The target was a fibronectin type-III domain of human receptor-type tyrosine-protein phosphatase beta. Its site combined a largely hydrophobic loop with neighbouring strands and a polar rim.

Target sequence: PEPVKDLTLRNRSTEDLHVTWSGANGDVDQYEIQLLFNDMKVFPPFHLVNTATEYRFTSLTPGRQYKILVLTISGDVQQSAFIEGFTV

Starting antibody Fv: VH: QVQLQQWGAGLLKPSETLSLTCAVYGGSVRTYLWSWIRQPPGKGLEWIGEIYNRRKINYNPSLKSRVTMSVDTSKNQFSLKVSSVTAADTAVYFCARLNHYRPALDVWGKGTTVTVSS VL: QSVLTQPPSASGTPGQRVSISCSGSSSNIEIPPVWWYQQLPGTAPKLLIFQNKERPSGVPDRFSGSKSGTSASLAISGLRSEDEADYYCAAWEMSSDSIVFGTGTKVTVL

In silico complex, binder last:
């Protein structure tokens, strides 16, 4: 599979991060989204339907830097895209 | 509205394998993450693990060597197996939905009591 | 493994406010979100609070959640006899990729 296109941080605040993307080319079974702090997942990885193009992280701790990871999953293989974001 | 019904054998001998099943109504088993949680008599809640489809599984580290979870999309069900049970595995076992849009274990089965004889 | 610590019990009279603490660490309370569950005797847990402070539909606004540092709190204002139950906090533990529950608090309405 290919990574999602145009992964973008649309909005951030003291407690929120909002990301959007365009769907990956090719066959996509699902997406997985992760929020990482110091390379550790902040909550369980969530799985989104293959038509998903956005996700809002809410109630985050202010003043923290995160990595946002979107995995494209097709069968037994996956590909990732990421961006960084931080809460004010 | 998603509802969960669960069942399985309630009385086991040591070394047997616990096997529980949870049926999903009012939604697809493919849509959410699914979890099992247990509660020994008179004690607190212990998370066992979660599964999304048959591919993405995350287990409580203290149990992971003995735990297997699976999903059956044709029956719209998910299941838990715990091998080599002992009296310490006596508990009420709950299945639950992990909702990723409102992230929480927000729908729970009614529980299945499992007793392992001493 | 990490344990979220709660007082074993709390009590109040009808109409009073009761608060339940949940103590943890940076890897489970401070950074990840906190949940709260109510468990009436003989029943499955019911979600009261998610994302530290959000109430699902159907949960009265007299239940409120908050978090500061490595500690979280559930408050029940206007205590009613139907609030007599066990209450558990929960959080994601980043160091082990697992959900952990608090030790539980029995609330008694006097």
């Amino acid at each position: 599979p290919e990574p999602v296109k145009d992964l973008t941080l649309r909005n951030r605040s003291t407690e929120d991060l909002h990301v959007t993307w365009s769907g990956a080319n090719g066959d996509v079974d699902q997406y997985e989204i992760q929020l990482l702090f110091n390379d550790m997942k902040v909550f369980p990885p969530f799985h989104l339907v293959n038509t998903a193009t956005e996700y809002r992280f809410t109630s985050l701790t202010p003043g923290r830097q995160y990595k946002i990871l979107v995995l494209t999953i097709s069968g037994d293989v996956q590909q990732s895209a990421f961006i960084e974001g931080f809460t004010v | 509205q998603v509802q969960l019904q669960q069942w399985g054998a309630g009385l086991l001998k040591p070394s047997e394998t616990l096997s529980l099943t949870c049926a999903v109504y009012g939604g697809s088993v493919r849509t959410y993450l699914w979890s099992w949680i247990r509660q020994p008599p008179g004690k607190g809640l212990e998370w066992i693990g979660e599964i999304y489809n048959r591919r993405k599984i995350n287990y409580n580290p203290s149990l992971k060597s003995r735990v297997t979870m699976s999903v059956d999309t044709s029956k719209n069900q998910f299941s838990l197996k715990v091998s080599s049970v002992t009296a310490a595995d006596t508990a009420v076992y709950f299945c639950a939905r992990l909702n990723h849009y409102r992230p929480a274990l927000d729908v729970w089965g009614k529980g299945t009591t499992v007793t392992v004889s001493s | 493994q990490s344990v979220l610590t709660q007082p074993p019990s709390a009590s109040g009279t009808p109409g009073q406010r009761v608060s339940i603490s949940c103590s943890g660490s940076s890897s489970n309370i401070e950074i990840p979100p906190v949940w709260w569950y109510q468990q009436l005797p003989g029943t499955a847990p019911k979600l009261l609070i998610f994302q530290n402070k959000e109430r699902p539909s159907g949960v009265p606004d007299r239940f409120s959640g908050s978090k500061s540092g490595t500690s979280a709190s559930l408050a029940i204002s206007g205590l009613r006899s139907e609030d007599e139950a066990d209450y558990y906090c929960a959080a994601w533990e980043m160091s082990s990729d697992s959900i952990v529950f608090g030790t539980g608090t029995k609330v008694t309405v006097l």

All structures and outcomes here came from computation, and no affinity was measured. Residues were numbered sequentially along each chain, without an antibody numbering scheme. Each variant was built on the current lead, initially the starting design, and compared with it.

With light-chain M94→I installed, the antibody was predicted to be an inferior binder. This CDR-L3 methionine had lain against target F37, M40, K41 and V42, whereas isoleucine reached only M40 and V42. The shorter, branched side chain probably covered the loop less well, although heavy-chain contacts also shifted.

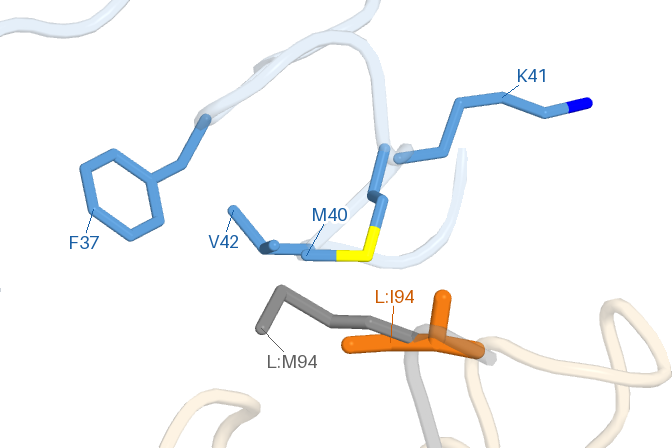
Light-chain M94→I beside target F37, M40, K41 and V42, with the old side chain gray, the new one orange and target residues blue. These views use one predicted model apiece and draw its polar contacts as dashes; the discussion ignores those that don't recur across predictions.

With light-chain D97→E, the modelled hold on the target tightened slightly. Both acids formed a salt bridge from CDR-L3 to target K41, so the longer glutamate may simply have reached it more comfortably. The edit was carried forward.

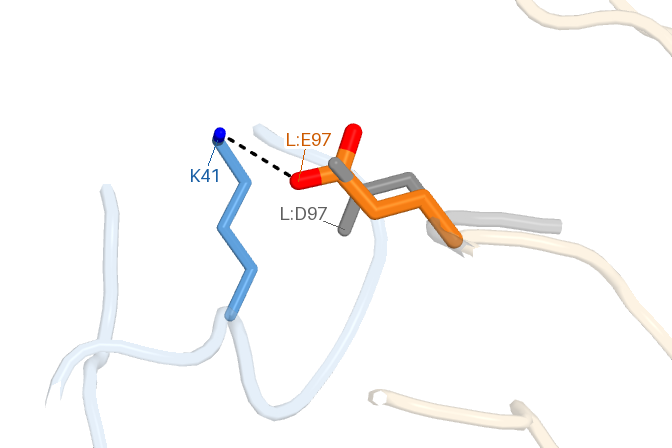
Light-chain D97→E beside target K41.

In the light-chain Q51→G variant, predicted recognition improved over the current lead. This CDR-L2 position gave up its hydrogen bonding to target T58 but kept a backbone hydrogen bond to target S59. Lost bonds could not explain a gain, but glycine perhaps relieved crowding or backbone strain. This variant became the current lead.

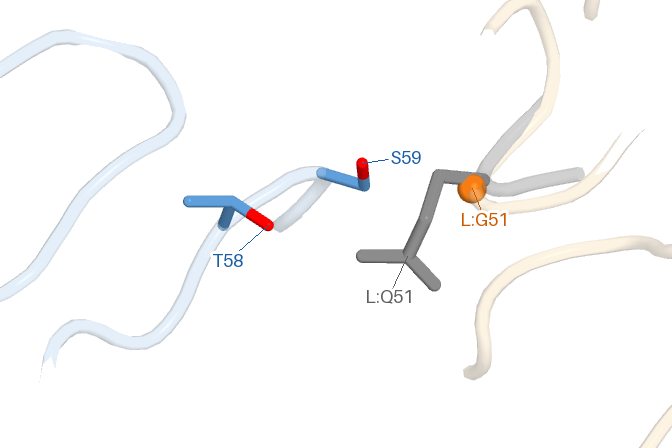
Light-chain Q51→G beside target T58 and S59.

Calculations indicated that heavy-chain R55→W was neutral toward complex formation. In CDR-H2, arginine had rested against target I73 and hydrogen-bonded to target Q78, while tryptophan leaned on target H47. The exchange appeared even, and arginine stayed.

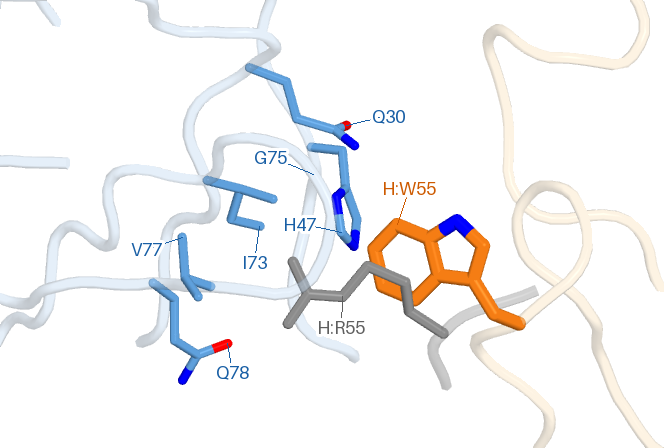
Heavy-chain R55→W near target H47, I73 and Q78.

For light-chain E30→T, binding was expected to stay level with the current lead. Threonine preserved the CDR-L1 backbone hydrogen bond to target T61 but lost the salt bridge to target R64. Either that bridge contributed little or new heavy-chain contacts compensated. The edit was not kept.

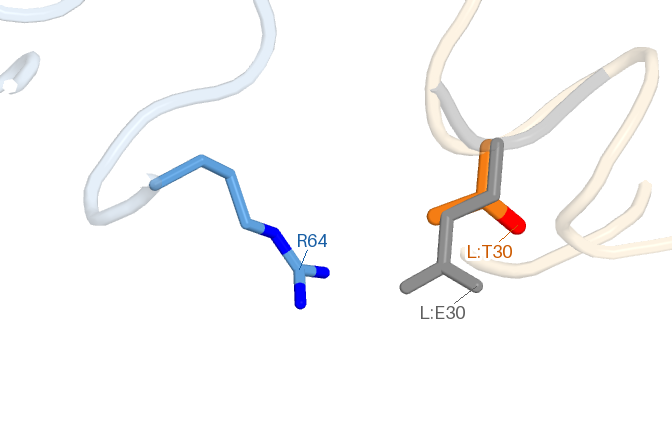
Light-chain E30→T beside target R64.

With light-chain S95→R installed, the antibody was predicted to be an equivalent binder. Both residues only grazed target M40 from CDR-L3, suggesting that the added length and charge found no partner. Serine remained.

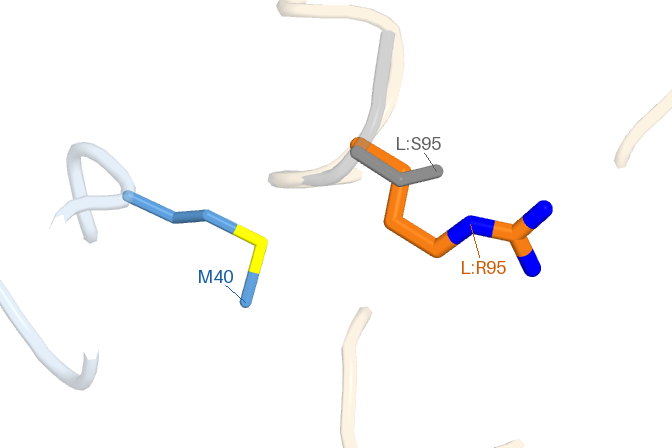
Light-chain S95→R near target M40.

With light-chain P33→M, the computed hold on the target loosened. This CDR-L1 proline had brushed target V42 and S59, and methionine made similarly faint contact with target T58 and S59. Among other shifts, light-chain N52 lost its hydrogen bond to target S59, and heavy-chain K56 its salt bridge to target E32. The long side chain may have unsettled the fit.

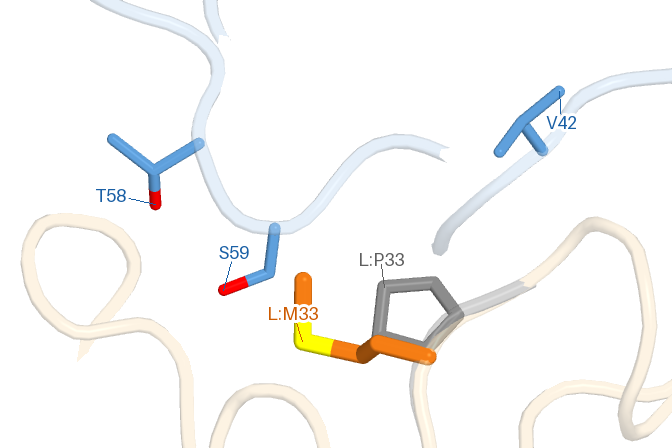
Light-chain P33→M near target V42, T58 and S59.

In the light-chain P32→D variant, predicted recognition was poorer than in the current lead. Aspartate pressed more closely on target V42 than the CDR-L1 proline had. Placing a charge against a hydrophobic side chain costs favorable interactions with water, which may explain the result, as may the loss of proline's rigidity.

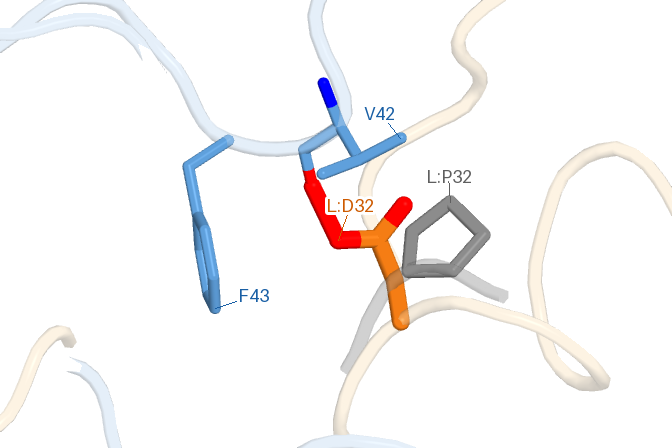
Light-chain P32→D beside target V42 and F43.

Calculations indicated that light-chain E30→D neither favored nor disfavored complex formation. The shorter acid retained both the backbone hydrogen bond to target T61 and the salt bridge to target R64, consistent with a conservative exchange. Glutamate stayed.

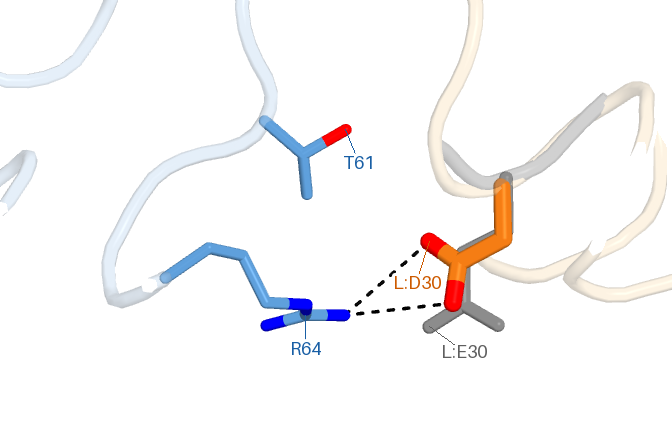
Light-chain E30→D beside target T61 and R64.

For light-chain M94→V, binding was expected to decrease relative to the current lead. Methionine had spanned target M40, K41 and V42 in that design, but valine missed K41, and contacts shifted elsewhere. Like isoleucine, valine branches near the backbone, suggesting that hydrophobicity could not replace methionine's reach and flexibility.

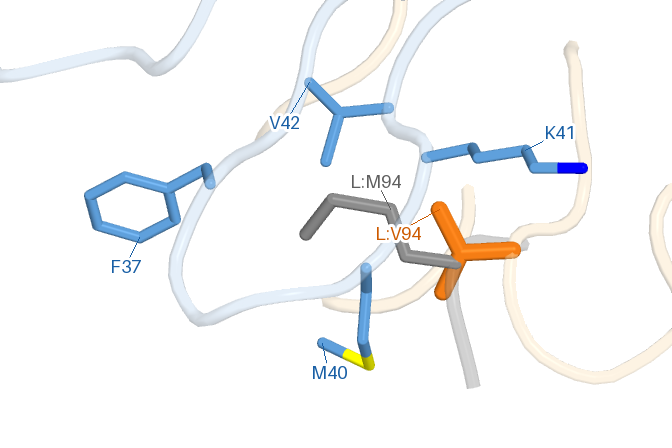
Light-chain M94→V beside target F37, M40, K41 and V42.

With heavy-chain K56→Y installed, the antibody was predicted to be a superior binder. This CDR-H2 position traded a salt bridge with target E32 for contact with target P45. Exposed salt bridges compete with water, so covering the nonpolar proline ring was plausibly worth more. The edit joined the current lead.

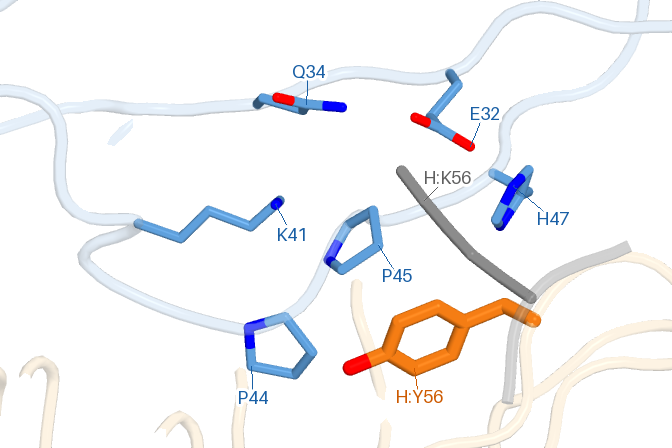
Heavy-chain K56→Y near target E32, P44, P45 and H47.

With light-chain P33→T, the modelled hold on the target was essentially unchanged. Threonine kept proline's contact with target S59 and also met target F43. Its compact side chain seemed to fit where methionine's had not, but offered no advantage, so proline remained.

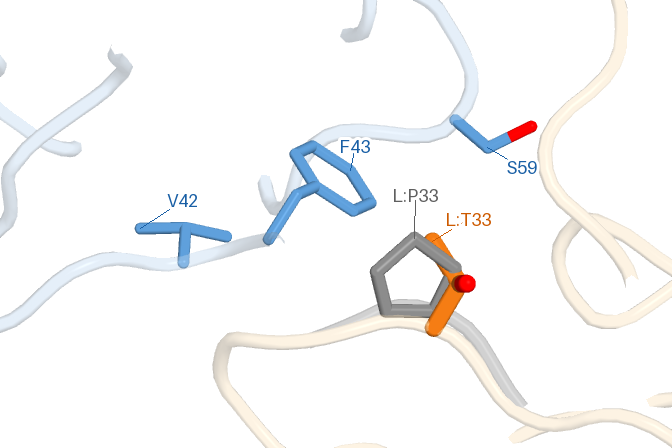
Light-chain P33→T near target V42, F43 and S59.

In the light-chain I31→W variant, predicted recognition roughly equalled that of the current lead. This CDR-L1 isoleucine had nestled against target F37, V42 and R64. Tryptophan kept only F37 of these but added a backbone hydrogen bond to target T61, perhaps balancing the loss. Isoleucine was retained.

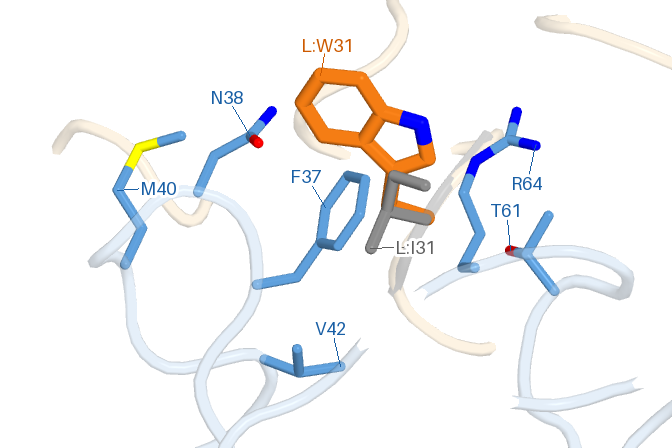
Light-chain I31→W among target F37, V42, T61 and R64.

Calculations indicated that heavy-chain Y56→L was neutral toward complex formation. Leucine lay against target P45 as tyrosine had, suggesting that nonpolar contact mattered more here than an aromatic ring or hydroxyl group. Tyrosine stayed.

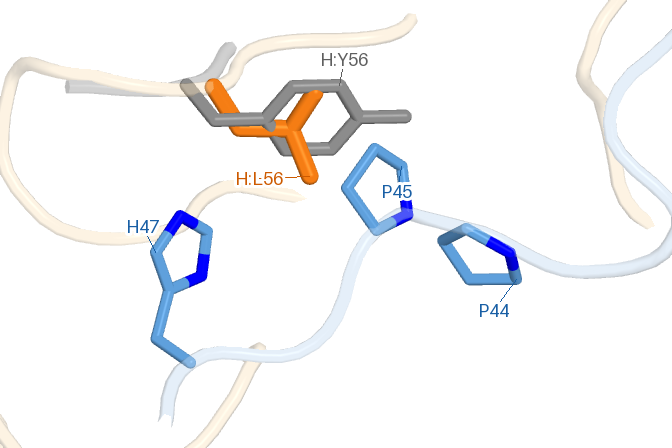
Heavy-chain Y56→L beside target P44, P45 and H47.

For light-chain P33→N, binding was expected to remain level with the current lead. Asparagine only skimmed target T58 and S59, whereas proline had rested on S59. Close contact here therefore seemed dispensable, and the edit was not adopted.

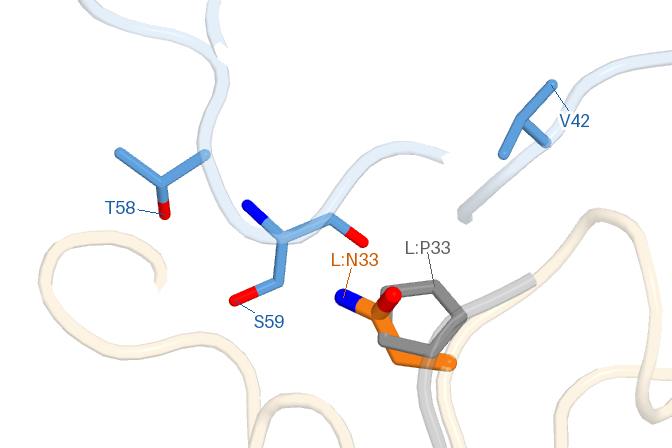
Light-chain P33→N near target V42, T58 and S59.

The best design overall combined light-chain D97→E, light-chain Q51→G and heavy-chain K56→Y. It was predicted to bind far better than the starting design, and its interface was modelled with confidence.

Final antibody Fv: VH: QVQLQQWGAGLLKPSETLSLTCAVYGGSVRTYLWSWIRQPPGKGLEWIGEIYNRRYINYNPSLKSRVTMSVDTSKNQFSLKVSSVTAADTAVYFCARLNHYRPALDVWGKGTTVTVSS VL: QSVLTQPPSASGTPGQRVSISCSGSSSNIEIPPVWWYQQLPGTAPKLLIFGNKERPSGVPDRFSGSKSGTSASLAISGLRSEDEADYYCAAWEMSSESIVFGTGTKVTVL

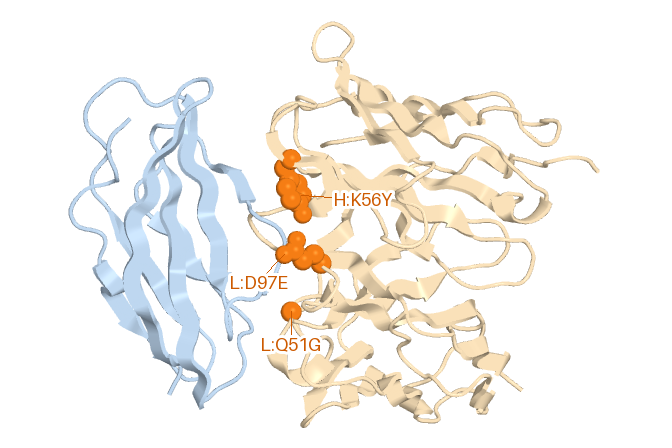
The final complex, with the target pale blue, the antibody pale orange and the side chains that differ from the start as orange spheres.

Taken together, the predictions favored nonpolar coverage of the target from F37 to L48. Light-chain I31, W92 and M94 gathered around target V42, while heavy-chain L33, L98, H100 and P103 met target F46. Heavy-chain Y52 and Y101 extended the coverage to target H47 and L48, respectively. Salt bridges joined light-chain K53 to target E15 and light-chain E97 to target K41. Most of these positions were never varied, so their importance was inferred from contacts alone.

Where alternatives were compared, the predictions favored flexible methionine at light-chain 94, glycine at light-chain 51, a hydrophobic residue such as tyrosine or leucine at heavy-chain 56 and, slightly, the longer acid at light-chain 97. Light-chain 30, 31 and 95 and heavy-chain 55 tolerated the replacements tried, and light-chain 33 accepted compact residues. The predictions argued against short, branched side chains at light-chain 94, a long one such as methionine at light-chain 33, and an acid at light-chain 32 facing target V42.